# A minibinder for a leucine-rich surface on a colicin

This site posed a problem of mixed chemistry. Leucines from two helices formed a greasy patch, bordered by glutamates, serines and a short loop with exposed backbone. A binder had to cover the hydrocarbon while compensating any polar groups it took away from water. The target was a bacterial colicin, possibly a single domain of it, and the binder was an 80-residue miniprotein.

Target sequence: MIENKKKLPDWLRLCASLALLGEIYPNIRMVALKLVNKTLILRYYLDREPTEYDFDSIEVVEMEISSLTTRDEILHSNVECLYSNLPIGKLDYLDGAIYARREYNN

Starting binder: MARVILDEPLPIDPEIMFELRGYKDDDRSNSLTIKEYRPGDRLVQEIIFGSISEELFELIVELVRKVAEQKKARAARRRQ

Here is the predicted structure of the unmutated complex.
Amino acid sequence: MIENKKKLPDWLRLCASLALLGEIYPNIRMVALKLVNKTLILRYYLDREPTEYDFDSIEVVEMEISSLTTRDEILHSNVECLYSNLPIGKLDYLDGAIYARREYNN
Amino acid sequence: MARVILDEPLPIDPEIMFELRGYKDDDRSNSLTIKEYRPGDRLVQEIIFGSISEELFELIVELVRKVAEQKKARAARRRQ
């Protein structure tokens, strides 16, 4: 019953938040992260099907996170761009979301 | 009352400006804000680090400058 909720390390939340400065655009609904065995997953939830623009954008953020961290912290990383029209509270935020778009219930 | 101890504009490209502002809250703690602006002083994002140690304050300032420099360099390469 009690889930061992893994939380993003503070250093990762810091580095990712800084990397996202200037990188958020309206189509991004949520940016979520997972860190397992020094492997980072960086995920965008989008309000439309992913395009080359979205993959180019997330790769910039991935690269900037890598530049702020060490190989002892992150050894491998993967990016994911996913379209979803689920309510934002239903999205799987992995180990934690570092950005969530304000959404109205209409 | 918190004093401003750092107020540093960090231009990225013609459309993006960061403002890094630091405050001395008391003898042992500082605060830091990073604001992202578009033309016409339109604020689009803000990150706040409240009640942080001087050591963490200095680290974050260094990281923000590094990030801003990298984004500025990338913007320059893409736009010439």
């Amino acid at each position: 019953m009690i889930e061992n909720k893994k939380k993003l390390p503070d250093w990762l939340r810091l580095c990712a938040s800084l990397a996202l400065l200037g990188e958020i655009y309206p189509n991004i609904r949520m940016v979520a992260l997972k860190l397992v065995n020094k492997t980072l997953i960086l995920r965008y939830y989008l309000d439309r099907e992913p395009t080359e623009y979205d993959f180019d954008s997330i790769e910039v953020v991935e690269m900037e996170i890598s530049s702020l961290t060490t190989r002892d912290e992150i050894l491998h990383s993967n990016v994911e761009c996913l379209y979803s029209n689920l309510p934002i509270g239903k999205l799987d935020y992995l180990d934690g979301a570092i950005y969530a778009r304000r959404e109205y219930n209409n | 009352m918190a004093r401003v101890i750092l107020d540093e504009p960090l231009p990225i490209d013609p459309e993006i400006m960061f403002e890094l502002r630091g405050y001395k809250d008391d003898d042992r703690s500082n605060s830091l804000t990073i604001k992202e602006y578009r033309p016409g002083d339109r604020l689009v994002q803000e990150i706040i680090f409240g009640s942080i140690s001087e050591e963490l304050f200095e680290l974050i300032v260094e990281l923000v400058r590094k990030v801003a420099e990298q984004k500025k360099a990338r913007a320059a390469r893409r736009r010439q």

Every structure and outcome here came from prediction, and none was measured.

In the starting model, binder strand residues F18, I34, I47 and F49 lay across the target stretch from L14 to G22. The binder's helix covered target L14, L18 and L68 with I60, L63, V64 and V67, and made polar contacts through K66, Q70, K71 and R74. Each design added binder mutations to the baseline, meaning the best design up to that point, and was compared with it.

## Charged positions on the helix and sheet

K71→F with R74→F scored far below the baseline. Binder K71 had hydrogen-bonded to the backbone of target A19 and L21 and formed salt bridges with E23 and E64, while R74 had paired with the same E64. The mutant could not be placed reliably. Two phenyl rings probably suited this acidic rim poorly, though their effects could not be separated.

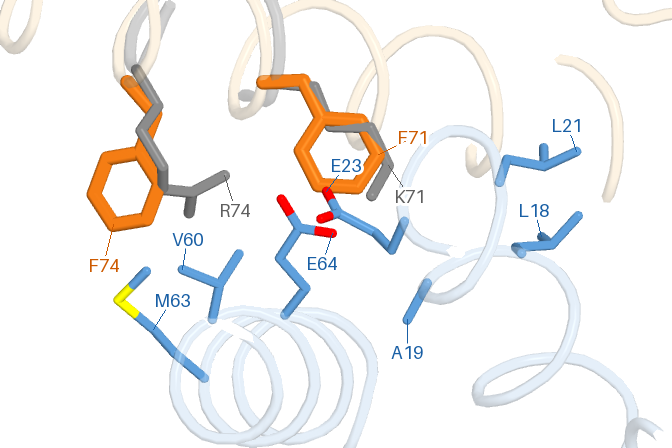
K71→F and R74→F laid onto the earlier pose near target A19, L21, E23 and E64, with old side chains in gray, new ones in orange and target residues in blue. Each close-up shows one of several predicted models, with close polar atoms joined by dashes; the description keeps to bonds found in a majority of the models.

R38→F greatly reduced predicted binding. Neither arginine nor phenylalanine kept a consistent contact with the target from this position on the binder's third strand, so the contacts did not explain the loss.

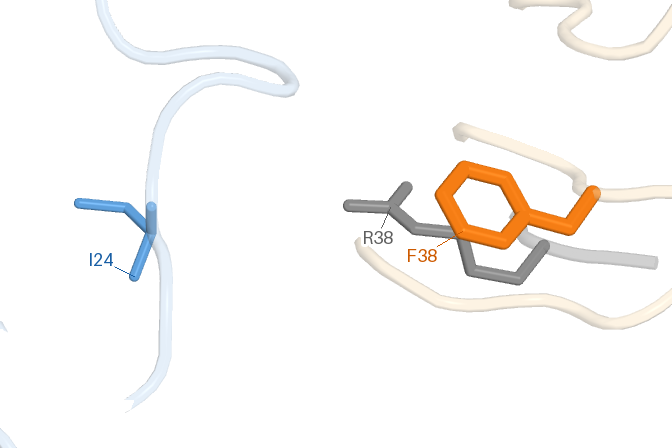
R38→F beside target I24.

## The fourth strand and the helix opposite

Q45→G with I47→V was predicted to be damaging. Binder Q45 had only grazed target L20, L21, G22 and I24, and glycine gave up even that. The smaller valine kept target L21 but lost S17, while binder F49 picked up L18. Thinner packing could have been responsible, as could glycine's tendency to destabilize a strand.

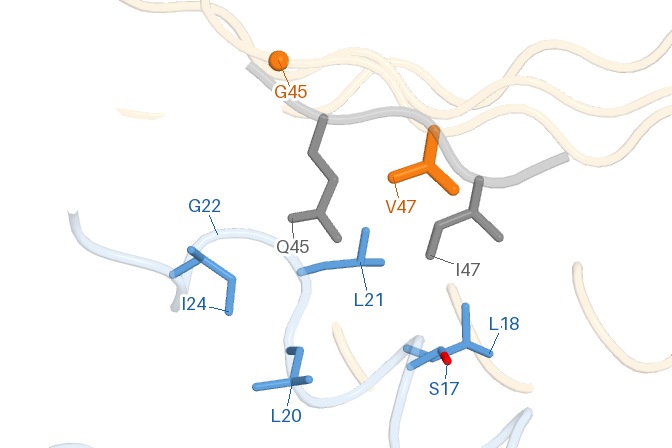
Q45→G and I47→V with target S17, L20, L21 and I24.

I47→L scored far above the baseline and replaced it. Leucine lay against target S17 and L21, just as isoleucine had, so no new partner accounted for the gain. The two side chains are isomers, and moving the branch one carbon away from the backbone may have given a better fit against the target helix.

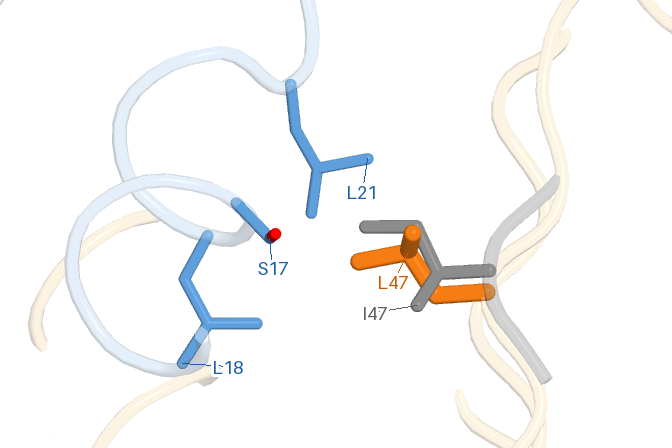
I47→L against target S17, L18 and L21.

With Q70→T, predicted binding was reduced. The glutamine on the binder's helix had hydrogen-bonded to target S67, whereas threonine merely brushed target E64. Threonine is also polar, but it was probably too short to make the same bond, and its branched shape is less suited to a helix.

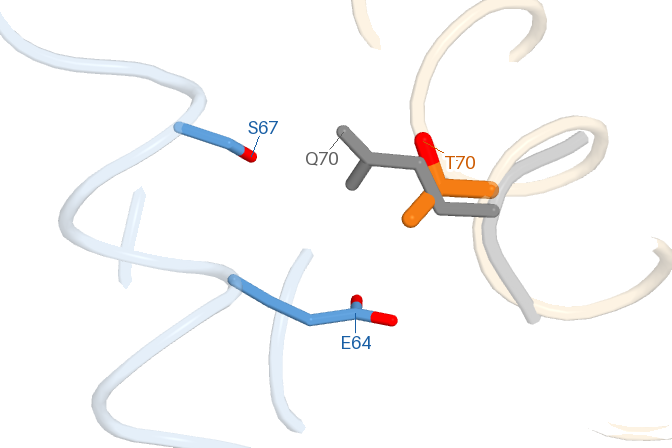
Q70→T near target E64 and S67.

E36→D with L63→M was predicted to be advantageous, and both were carried forward. In the baseline, binder L63 had rested on target L18 alone; the longer, flexible methionine reached L14, C15, L18 and L68. Binder D36 kept the hydrogen bond to the target G22 backbone and added contact with L21. Nearby, binder R38 now bonded to the backbone of target G22 and I24, and binder V44 met I24. Either mutation could have supplied the gain.

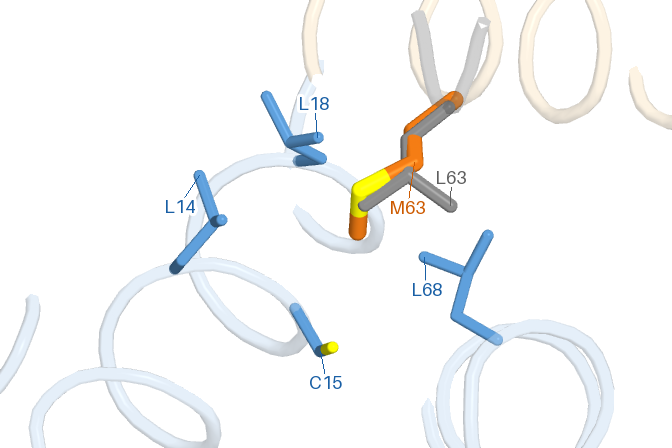
L63→M among target L14, C15, L18 and L68.

Q45→Y with F49→Y improved predicted binding and gave the new baseline. Where binder Q45 had made only glancing contact, tyrosine settled against target L20, L21, I24 and Y99 and hydrogen-bonded to the S17 backbone. Binder Y49 stayed on target L14 as phenylalanine had, and V44 lost its packing against target I24. The contacts pointed to Y45, with a ring for the hydrophobic patch and a hydroxyl for the backbone, but it was not tested alone.

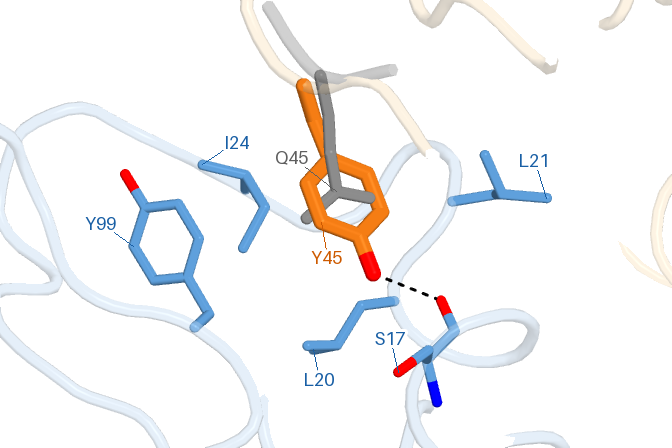
Q45→Y with target S17, L20, L21, I24 and Y99.

## The hydrophobic center and its acidic rim

M63→W with K71→H scored far below the baseline. Binder M63 had fitted among the target's leucines and C15, and K71 had joined backbone hydrogen bonds to a salt bridge with target E23. No dependable complex emerged. A rigid indole may have crowded the methionine's space, and histidine, shorter and mostly neutral, may have failed to stand in for lysine.

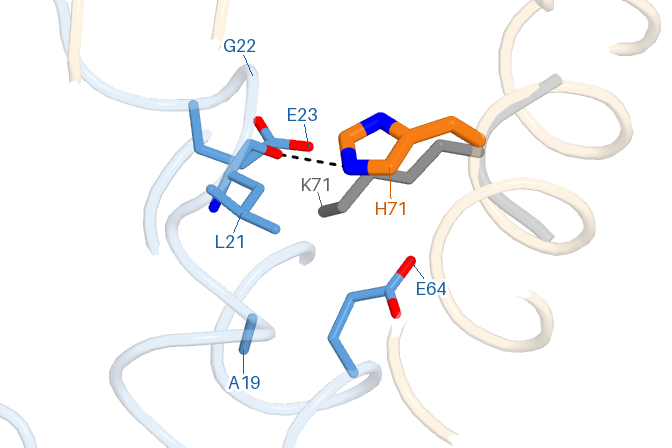
K71→H near target A19, L21, E23 and E64.

On its own, K71→L was predicted to be severely damaging, leaving the binder's placement uncertain. Leucine could in principle mimic the lysine's hydrocarbon contact with target L21, but it could neither donate hydrogen bonds to the A19 and L21 backbone nor pair with E23. This single mutation suggested that the charged tip of the lysine mattered.

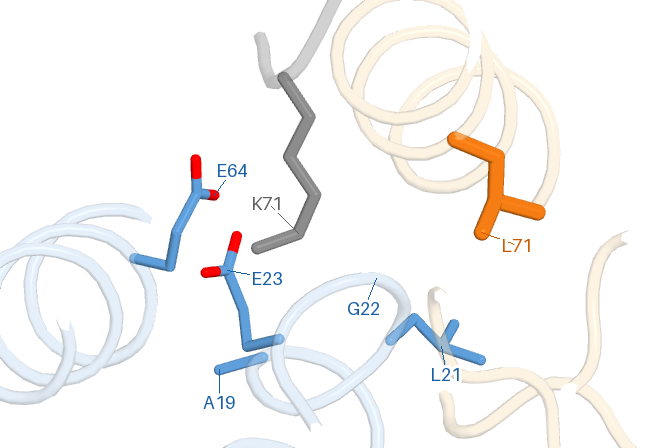
K71→L laid onto the earlier pose, with target A19, L21, E23 and E64.

Predicted binding fell sharply with I16→M and I60→Y. Binder I16, on the second strand, had rested against target G22, and binder I60, on the helix, against L14. The prediction no longer settled on a binding mode. Tyrosine may have been too bulky beside target L14, but the methionine could also have been responsible.

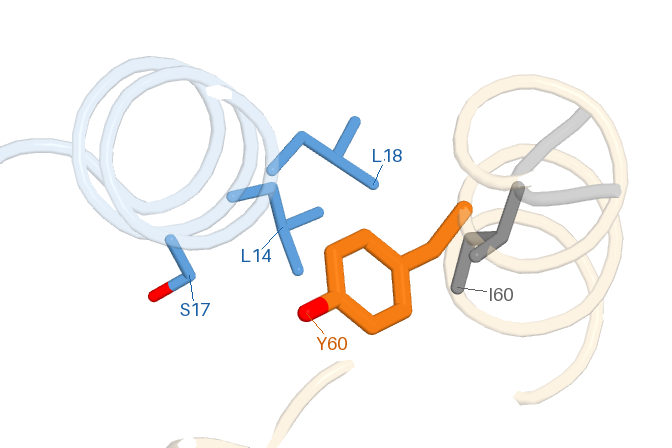
I60→Y beside target L14, S17 and L18.

L47→W with K71→F also scored far below the baseline, with no trustworthy arrangement of the chains. Binder L47 by then lay against target S17, L18 and L21, where tryptophan would have needed much more room. Since replacing K71 alone had already been costly, the loss of its polar contacts could have sufficed, and little could be concluded about the tryptophan.

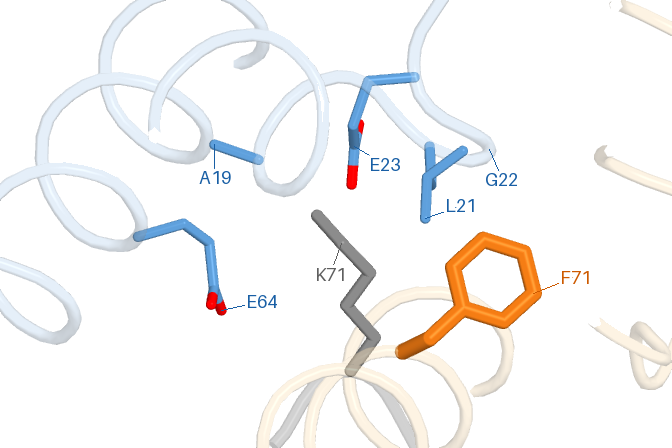
K71→F near target A19, L21, E23 and E64.

## Around the target's loop

I16→M with Y45→F greatly reduced predicted binding, and the modelled complex became unreliable. Phenylalanine retained the ring that had covered target L20, L21, I24 and Y99, but lacked the hydroxyl that had bonded to the S17 backbone. That was a plausible cause. However, I16→M, beside target G22, was shared with an earlier low-scoring design and remained an equally open explanation.

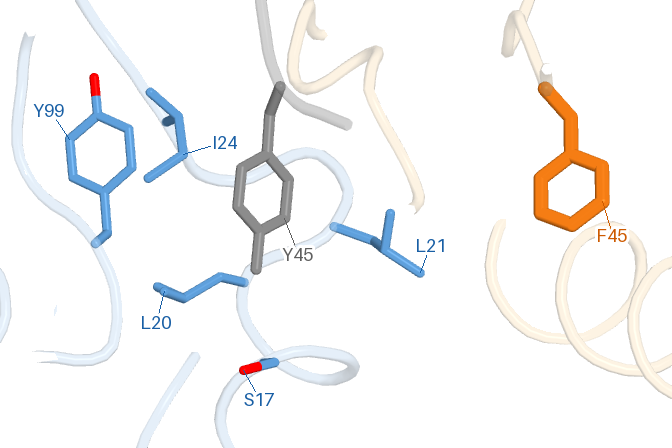
Y45→F laid onto the earlier pose, with target S17, L20, L21, I24 and Y99.

R38→T with V44→I was predicted to be highly damaging. Binder R38 had hydrogen-bonded to the backbone of target I24, a residue that V44 only skimmed. The mutant's position was too uncertain to read contacts from. Threonine probably could not span the same distance, although phenylalanine had scored poorly here before that bond appeared, so the arginine may have had another role. The isoleucine's share was unknown.

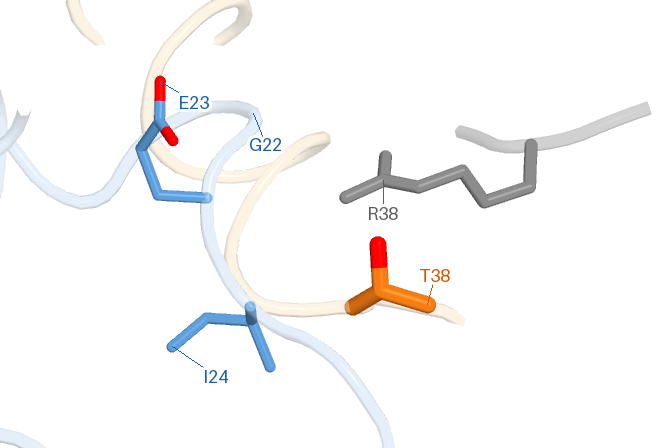
R38→T laid onto the earlier pose, beside target G22, E23 and I24.

D36→T with R74→L came out far below the baseline, without a well-defined complex. Binder D36 had touched target L21 and bonded to the G22 backbone, while R74 had lain along target V60 and M63. Both glutamate and aspartate had made the backbone bond, suggesting that a carboxylate suited position 36. Leucine also removed a positive charge near an acidic surface, so either mutation might have been costly.

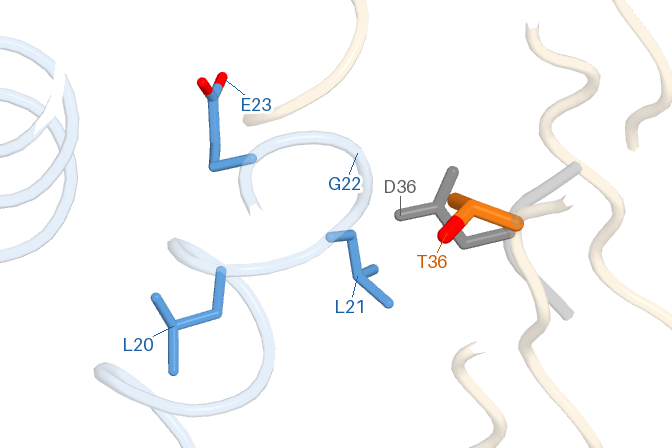
D36→T with target L20, L21, G22 and E23.

## Packing against the target's helices

V64→L with V67→F reduced predicted binding by a wide margin. The binder's V64 had contacted target L18, and its V67 had contacted target L68. Both replacements were hydrophobic but larger, and no credible docking resulted. The added bulk may have held the binder's helix away from the target.

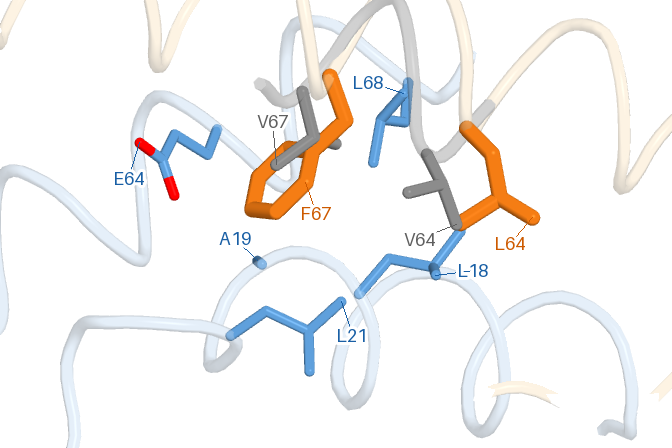
V64→L and V67→F near target L18, L21 and L68.

K71→V scored far below the baseline. Valine made no lasting contact with the target, and the binder shifted position. Binder I16 left target G22, D36 lost its packing against L21, and R38 lost its bond to the I24 backbone. These losses in the sheet, caused by one mutation in the helix, suggested that the lysine helped position the whole binder against the loop.

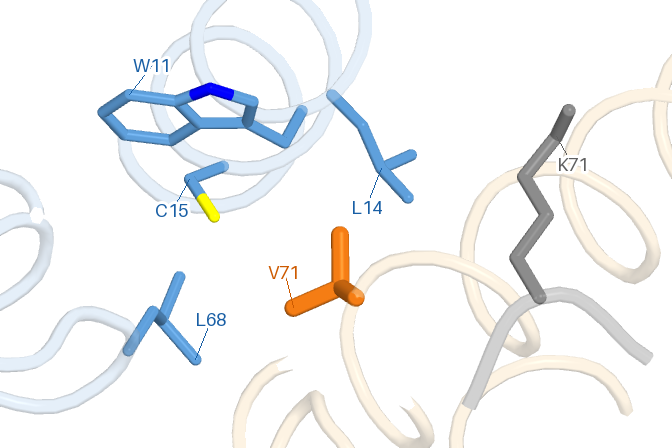
K71→V with the old binder laid onto the new pose, showing target W11, L14, C15 and L68.

L47→F with Y49→M was predicted to be damaging. Binder F47 kept target S17 and L18 and gained L14, but lost L21. Binder M49 only grazed target L14, where tyrosine had packed, and the binder's M63 lost target C15. The larger ring may have redirected the packing, though its effect could not be separated from the loss of the aromatic residue at 49.

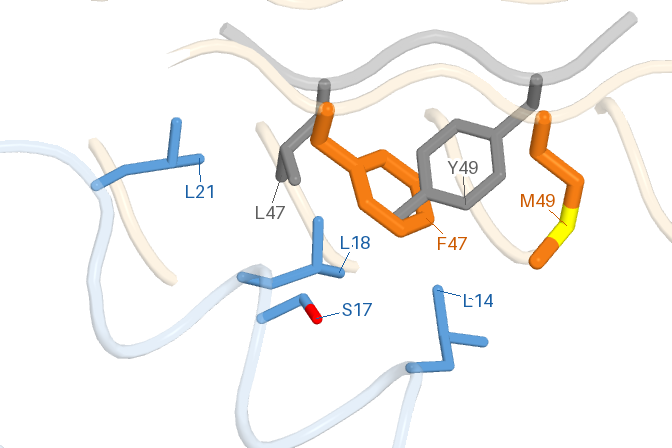
L47→F and Y49→M against target L14, S17, L18 and L21.

## The whole interface

The best design carried E36→D, Q45→Y, I47→L, F49→Y and L63→M. It scored far above the starting binder, and its interface was predicted with confidence.

Final binder: MARVILDEPLPIDPEIMFELRGYKDDDRSNSLTIKDYRPGDRLVYELIYGSISEELFELIVEMVRKVAEQKKARAARRRQ

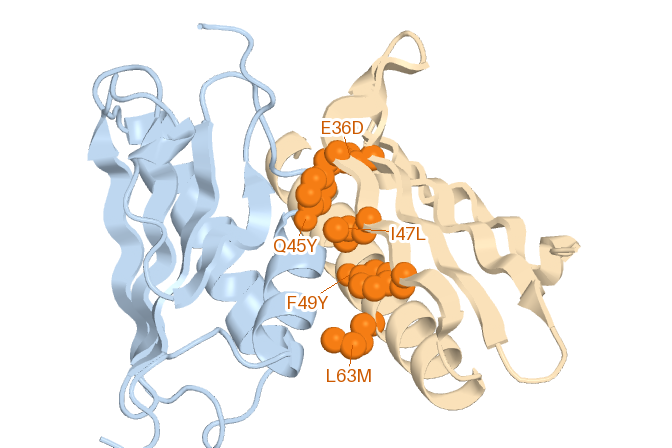
The final complex, with the target in pale blue, the binder in pale orange and side chains that differ from the start as orange spheres.

The predictions favored closely fitted hydrophobic side chains over target L14, L18, L21 and L68. Leucine at binder position 47 was the one gain traced to a single mutation. Around it, the best model used a flexible methionine at 63, an aromatic ring at 49, and compact I60, V64 and V67. Tyrosine at 45, introduced in a paired change, extended the coverage to target L20, I24 and Y99 while bonding to the S17 backbone.

At the rim, the predictions favored polar side chains with the reach to find specific partners. The strongest case was binder K71, which engaged the target A19 and L21 backbone and the E23 carboxylate. Single mutations also supported keeping binder Q70, which bonded to target S67, and R38, which in the best model bonded to the I24 backbone. Evidence for a carboxylate at binder 36, facing target G22, and for arginine at 74 came only from paired changes.

The predictions argued against replacing K71 or R38 with hydrophobic residues, or shortening Q70. Less decisively, they disfavored trimming the fourth strand's side chains or placing large rings at binder 47, 60, 63 and 67. In these models, the target preferred a snug hydrophobic fit with its loop backbone and acidic edge kept paired.